# Shaping a minibinder against Desulfuromonas 8-oxo-dGTP diphosphatase

This site on the 8-oxo-dGTP diphosphatase of Desulfuromonas mixes hydrophobic strand residues with charged side chains and polar loops. A binder has to cover the greasy surface while compensating any polar group that it cuts off from water.

The target sequence: MYPLLVVAGLVFHHNKLLITQRPPGKKHAGYWEFPGGKLEKDESPVNALVRELCEEIDLEVTQCEIFDVVYHRYDEQPVLLMVYRCQSDTSRVRHLEVSDHAWIDVEELHNYSMLPADDELIEQVIKKNAPQ

The starting minibinder, 75 residues long: QYDPDNYELIKKKTFTFEDEDGDDIEIITAYIYRDKKTKKPPPELVIVMETEDDKITITYRDDINGKSIEIIIIQ

The two are predicted to dock like this:
């Protein structure tokens, strides 16, 4: 079974990383994640990320570059998560399709209940993005 | 297709798994490249998915404008 293609953003503003909380009614409601979503037909990962950030939290990003790829099997549905590191000029987040958000130091990721696929990234995110 | 004179592989990740019965083995390999001279942008993401019978290669070209998607099916 081919995996579902999903994009996620490591969105930084002034060295703070964005995480968002999944809303009620979704699978894994209440868990935290790096914002993103499924690719649409013929959509590039960067275009998908930009679209999802606009739809979910009304946030524009720049300087998106590939950071990592994660494979995770959620019971019956494997997911291939394409993770991009991005910048935002603002920290203003609207809760259009999320329950909450936080701008955190990357070391604080361990304090949050992250989705399993996103949790697999935590150590690498901290290692590559912690301030000196 | 990448040109090794102009691009370098900076990360390769391979994921393998069997179905519930252990009959099928699937291999997914992601390749991350960058331009050797400019060191920017990460030029493309290549994903290869293999089963016993099929091999599918998907190439995403992520430029500044996000204009390029190439899907190459081999086999």
């Amino acid at each position: 079974m081919y995996p579902l293609l999903v994009v996620a953003g490591l969105v930084f503003h002034h060295n703070k990383l964005l995480i968002t909380q999944r809303p009620p009614g979704k699978k894994h409601a209440g868990y935290w994640e790096f914002p993103g979503g499924k690719l649409e037909k013929d959509e590039s990962p960067v275009n998908a990320l930009v679209r999802e950030l606009c739809e979910e939290i009304d946030l524009e990003v720049t300087q998106c570059e590939i950071f990592d790829v994660v494979y995770h099997r959620y019971d019956e549905q494997p997911v291939l998560l394409m993770v991009y590191r991005c910048q935002s000029d603002t920290s203003r987040v609207r809760h259009l399709e999320v329950s909450d958000h936080a701008w955190i130091d990357v070391e604080e990721l361990h304090n949050y209940s992250m989705l399993p696929a996103d949790d697999e990234l935590i150590e690498q995110v901290i290692k590559k993005n912690a301030p000196q | 297709q990448y040109d090794p004179d102009n691009y370098e592989l900076i990360k390769k990740k391979t994921f393998t798994f069997e179905d519930e019965d252990g009959d099928d083995i699937e291999i997914i390999t992601a390749y991350i490249y960058r331009d050797k001279k400019t060191k920017k942008p990460p030029p493309e993401l290549v994903i290869v998915m293999e089963t016993e019978d099929d091999k599918i290669t998907i190439t995403y070209r992520d430029d500044i404008n996000g204009k390029s998607i190439e899907i190459i099916i081999i086999q």

All structures, and all verdicts on whether a mutation helps, hurts or does nothing, are computed rather than measured. Each mutant is built on the running best and compared with it. Target residues are labelled as such, and all others belong to the binder.

## F15Y+K40N+S68G

The F15Y+K40N+S68G mutant looks like an improvement in predicted binding and becomes the running best. On the first strand, Phe15 lies against target Val69, Val70 and Tyr71. In a shifted pose, Tyr15 keeps the last of these contacts and hydrogen-bonds to that residue's backbone, while Tyr60 gains a hydrogen bond to target Tyr84. In the loops, Asn40 makes no lasting contact and Gly68 only grazes the target. The new bonds plausibly help, but no single mutation can take the credit.

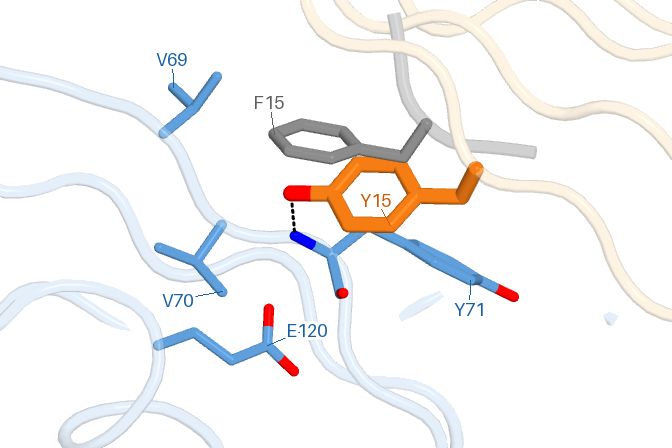
F15Y with the old binder laid onto the new pose, showing the old side chain in gray, the new in orange, and target Val69, Val70, Tyr71 and Glu120 in blue. Each close-up shows one of several predicted models, with close polar atoms joined by dashes; a bond that most other predictions lack is treated as absent in the text.

## I32S+I47V+I69S

The computed consequence of I32S+I47V+I69S is a large loss. In the running best, Ile32 on the second strand covers target Ile66, Asp68 and Val69, Ile47 on the third meets target Val69 and Met82, and loop residue Ile69 touches target Asp42. The mutant cannot be placed reliably, probably because so much hydrophobic surface goes at once.

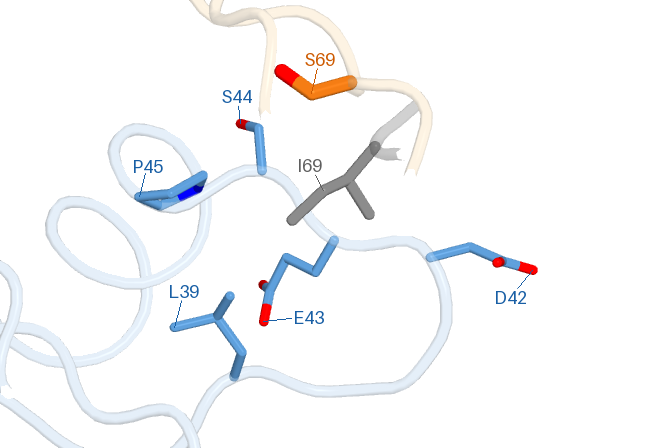
I69S beside target Leu39, Asp42, Glu43, Ser44 and Pro45.

## I64V

In the presence of I64V, modelled binding appears essentially unaffected. Loop residue Ile64 touches target Val46 and Val50, whereas the shorter valine reaches only the former. The lost contact seems to matter little, and the running best stands.

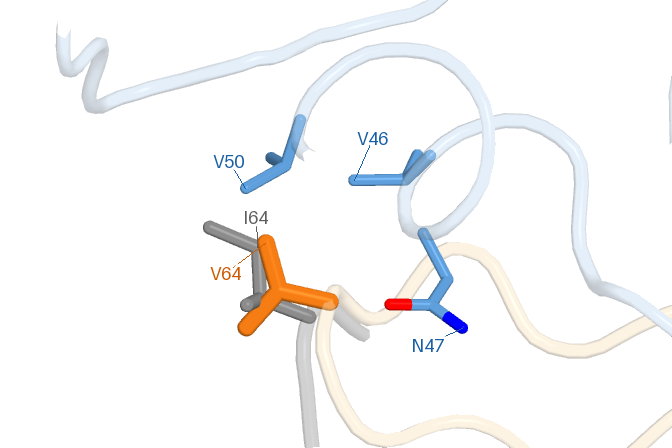
I64V with target Val46, Asn47 and Val50.

## Y15G

Predicted binding after Y15G: sharply reduced. Glycine removes the side chain that rests on target Tyr71, and no dependable complex emerges. Its flexibility may also loosen the binder's first strand.

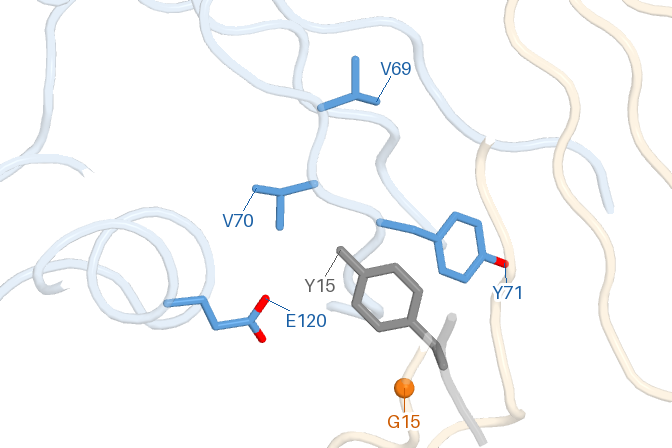
Y15G near target Val69, Val70, Tyr71 and Glu120.

## I32E

Following I32E, the binder is expected to bind far less tightly, and its position on the target becomes uncertain. Glutamate would put a negative charge against hydrophobic target Ile66 and Val69 and beside acidic target Asp68. Both desolvation and repulsion are likely costs.

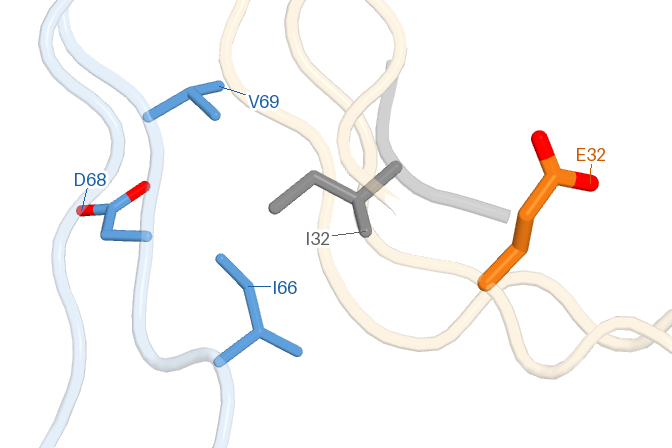
I32E laid onto the earlier pose, with target Ile66, Asp68 and Val69.

## K11S+Y60I+I69P

The K11S+Y60I+I69P mutant looks like a step backward in the prediction. On the first strand, Ser11 loses the salt bridge from Lys11 to target Asp68. On the fourth, Ile60 touches target Pro45 and Met82 but gives up the hydrogen bond to target Tyr84. Pro69 lets go of target Asp42. Any of these losses could contribute.

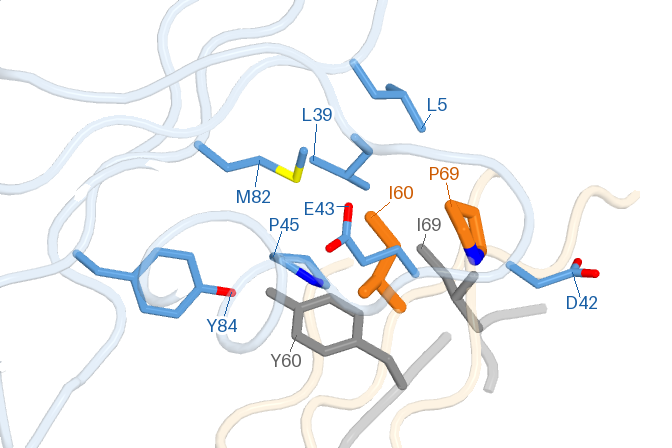
I69P and Y60I among target Asp42, Glu43, Pro45, Met82 and Tyr84.

## K11H

For complex formation, K11H brings a predicted loss. Histidine replaces the salt bridge to target Asp68 with a hydrogen bond, and nearby Lys13 loses its bond to the backbone of target Val69. A shorter, mostly neutral side chain seems a poorer partner for this carboxylate than lysine.

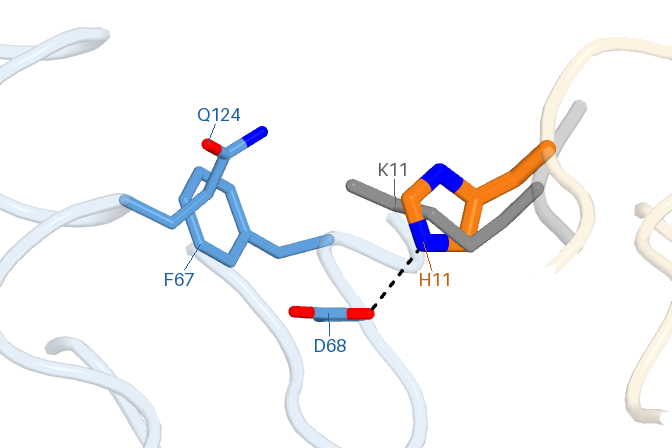
K11H with target Phe67, Asp68 and Gln124.

## Y15N+G68A+I71L

With Y15N+G68A+I71L present, computed binding appears diminished. Asn15 still touches target Tyr71 but lacks the bond to its backbone, suggesting that polarity without tyrosine's reach is insufficient. Ala68 makes no lasting contact, and Leu71 on the fifth strand loses the isoleucine's contact with target Tyr2. The pose also moves, so the cause is hard to assign.

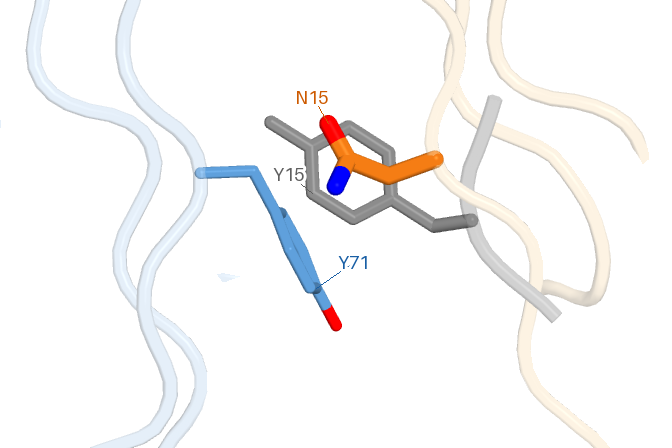
Y15N and target Tyr71, with the old binder laid onto the new pose.

## I64P

Predicted binding after I64P: improved, so Pro64 joins the running best. Proline keeps the contact with target Val46, drops target Val50 and gains a backbone hydrogen bond to target Asn47. Tyr60 also settles against target Ser44 and Tyr84. Since valine's simple shortening makes little difference, proline may help by holding the loop in a favorable shape.

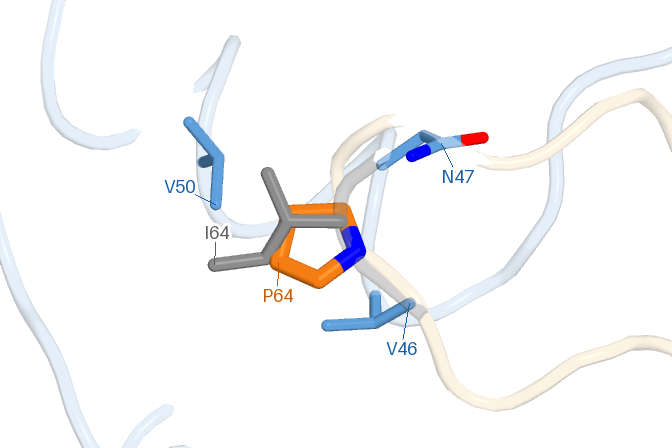
I64P beside target Val46, Asn47 and Val50.

## Y60I

Following Y60I, the binder is predicted to hold the target less tightly. Tyr60 lies against target Ser44, Pro45 and Tyr84 and hydrogen-bonds to the last. Isoleucine touches only target Leu5 and Pro45, and this aliphatic packing apparently cannot replace the ring and hydroxyl.

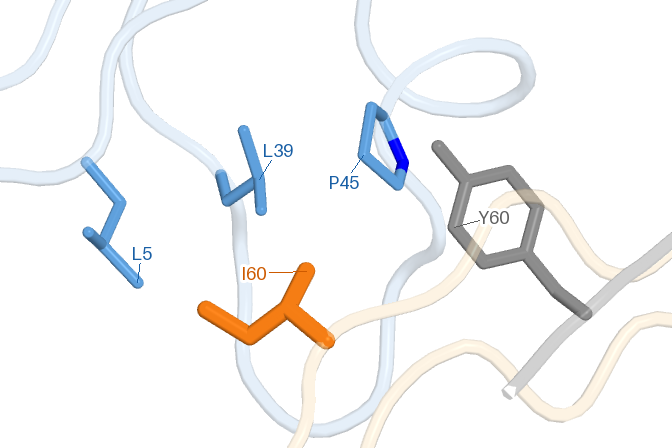
Y60I with target Leu5, Leu39 and Pro45, the old binder laid onto the new pose.

## Y60A

Frankly, the Y60A mutant looks like a long step backward in modelled binding. Alanine retains only the contact with target Pro45, and small packing gains elsewhere do not compensate. The larger loss than with isoleucine suggests that bulk matters here too.

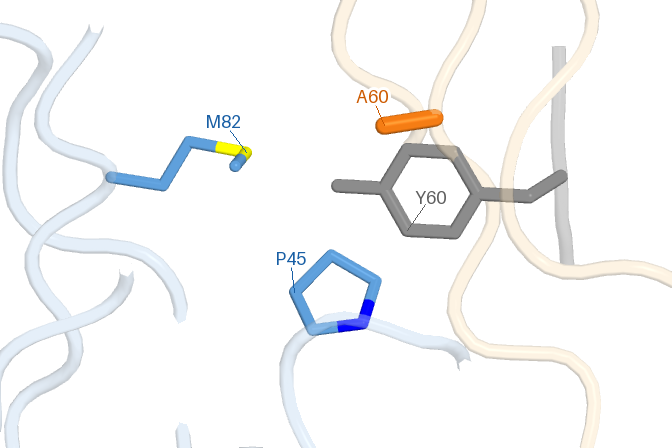
Y60A with target Pro45 and Met82, the old binder laid onto the new pose.

## F17Y

The predicted consequence of F17Y is a loss. Either ring on the first strand lies against target Tyr71 and Arg73, so the local contacts do not explain it. Farther away, packing is reshuffled, with Tyr60 no longer resting on target Ser44 and Tyr84.

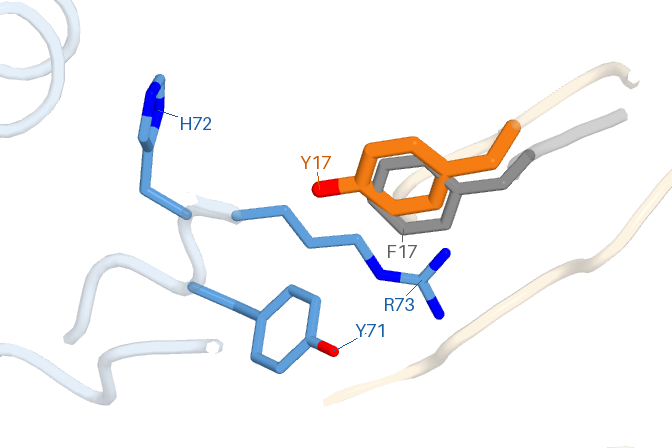
F17Y alongside target Tyr71, His72 and Arg73.

## K11Y+E26W+I47M

In the presence of K11Y+E26W+I47M, modelled binding appears greatly diminished, with no trustworthy bound arrangement. The aromatic replacements remove the charges that pair Lys11 with target Asp68 and second-strand Glu26 with target Arg73. Methionine replaces a branched side chain facing target Met82. Losing the salt bridges is a plausible cause, though the effects cannot be separated.

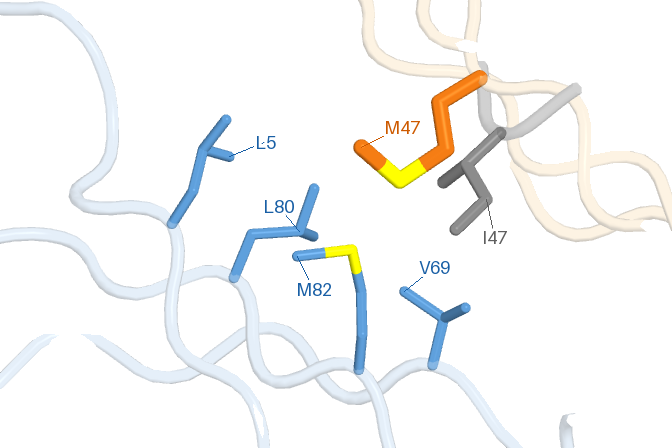
I47M among target Leu5, Val69, Leu80 and Met82.

## L45F+Y60W+P64L

Computed binding after L45F+Y60W+P64L: reduced. Much survives, as Phe45 on the third strand still meets target Ile66, Trp60 hydrogen-bonds to target Tyr84, and Leu64 keeps the backbone bond to target Asn47. However, Trp60 trades packing on target Ser44 and Tyr84 for target Met82, and Ile32 and Ile47 lose contacts. The larger side chains may disturb their neighbors' fit.

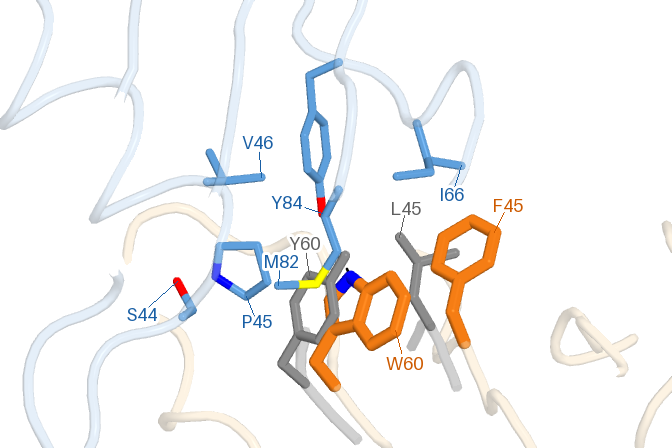
Y60W and L45F with target Ser44, Pro45, Val46, Ile66, Met82 and Tyr84.

## F17Y+I32V+I56F

Following F17Y+I32V+I56F, weaker binding is expected. Tyr17 keeps the same partners, while the smaller Val32 loses target Ile66 and Asp68. On the fourth strand, Phe56 adds target Tyr2 to the existing contact with target Pro3. F17Y is unfavorable alone, so the other mutations cannot be judged individually.

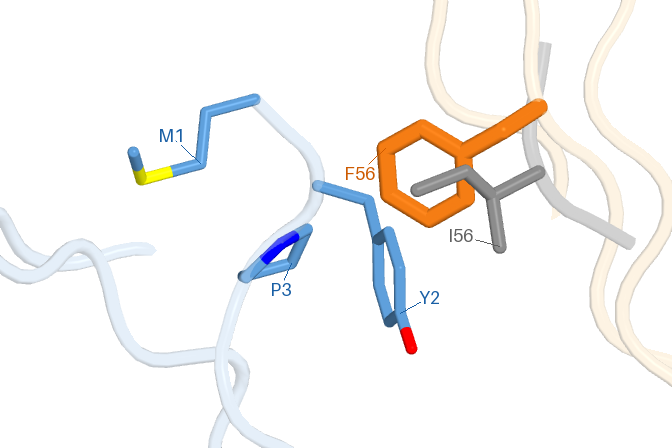
I56F near target Met1, Tyr2 and Pro3.

## Y60R

The Y60R mutant looks like a major setback in the prediction, which yields no reliable complex. Arginine has length and can donate hydrogen bonds, but its flexible, charged side chain probably suits the space between target Pro45 and Tyr84 much less well than a neutral ring.

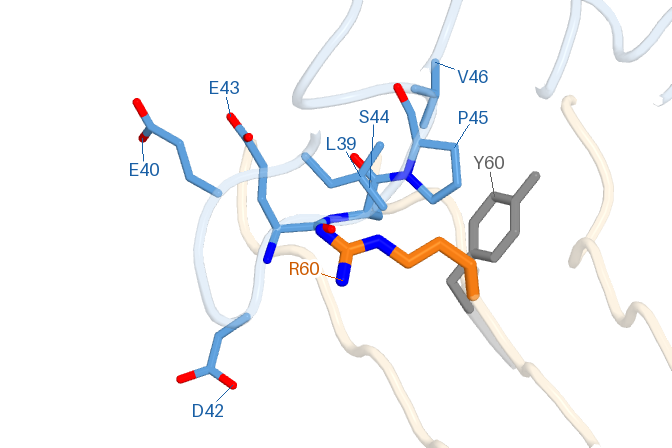
Y60R laid onto the earlier pose, with target Leu39, Asp42, Glu43, Ser44 and Pro45.

## D54M

For complex formation, D54M brings a predicted gain and is carried into the running best. Asp54 on the fourth strand only brushes target Met1, whereas methionine rests against target Tyr2. Met49 also picks up target Leu80. A flexible nonpolar side chain likely suits the aromatic ring better than a short carboxylate does.

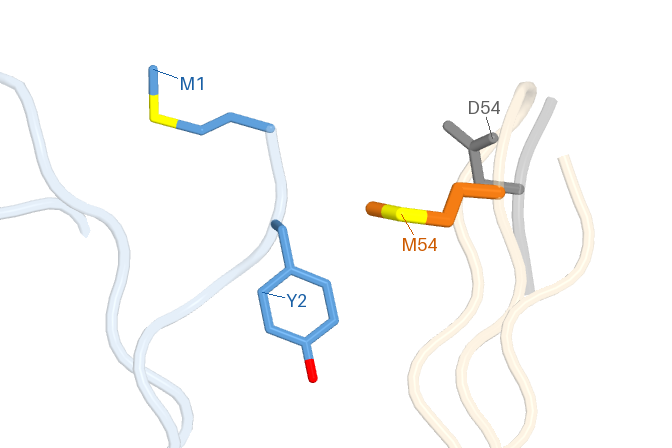
D54M beside target Met1 and Tyr2.

## Y60I on the Met54 background

With Y60I in this newer running best, computed binding appears greatly diminished. Ile60 reaches target Leu5, Pro45 and Met82 but loses target Ser44 and Tyr84, hydrogen bond included, and the binder shifts. Once again, other hydrophobic contacts seem unable to stand in for tyrosine's.

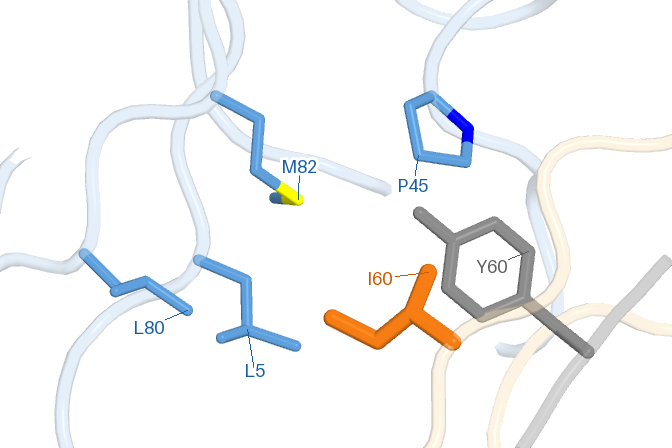
Y60I with target Leu5, Pro45, Leu80 and Met82, the old binder laid onto the new pose.

## P4K

Predicted binding after P4K: about the same. Neither proline nor lysine at this loop position makes lasting contact with the target, which fits the outcome. The running best keeps Pro4.

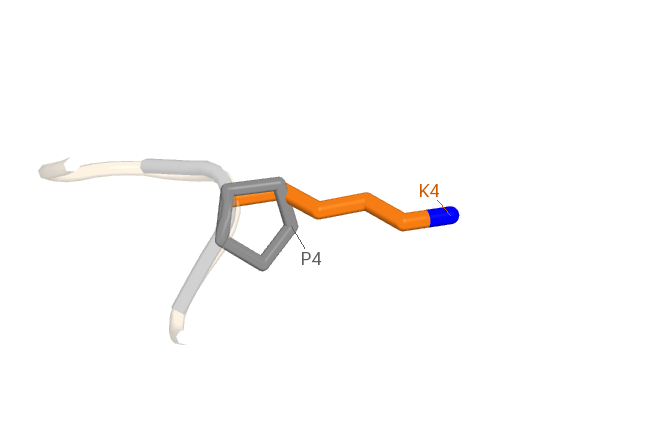
P4K, with no target residue close enough to draw.

## The overall best design

The best design carries F15Y+K40N+D54M+I64P+S68G. It is predicted to bind far better than the starting design, and its interface is modelled with confidence.

Its sequence: QYDPDNYELIKKKTYTFEDEDGDDIEIITAYIYRDKKTKNPPPELVIVMETEDMKITITYRDDPNGKGIEIIIIQ

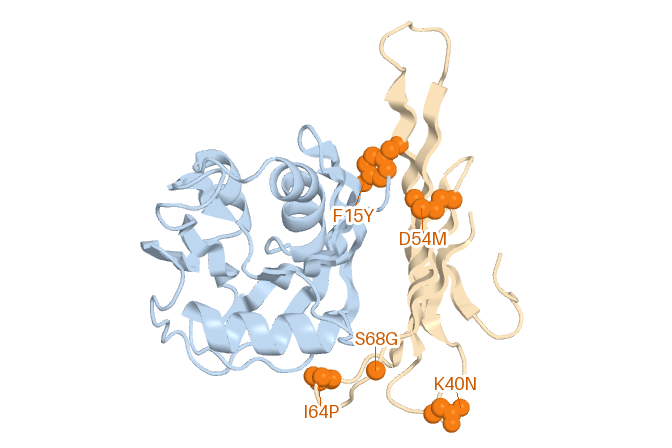
The final complex, with the target in pale blue, the binder in pale orange and side chains that differ from the start as orange spheres.

## What this target wants from a binder

The predictions favor a hydrophobic sheet face with tyrosines that both pack and hydrogen-bond. Tyr60, against target Ser44, Pro45 and Tyr84, has the strongest support, since isoleucine, alanine and arginine each fare worse alone. Tyr15, against target Tyr71, also appears important, although its gain over phenylalanine comes in company with other mutations. An added hydroxyl is no general remedy, as position 17 prefers phenylalanine.

Across the sheet, the favored design keeps Ile32 over target Ile66 and Val69, supported by Leu45, Ile47 and Met49. Toward the margins, the predictions prefer methionine at 54 beside target Tyr2 and proline at 64 beside target Val46 and Asn47. They also favor complementary charge, most clearly Lys11 opposite target Asp68. Lys13 shares that partner and Glu26 pairs with target Arg73, but neither is tested alone.

The changes to avoid are an acid at 32, arginine at 60, and stripping either tyrosine down to a tiny side chain. Combinations that thin the hydrophobic face, crowd it with larger rings or remove its salt bridges are also predicted to weaken binding.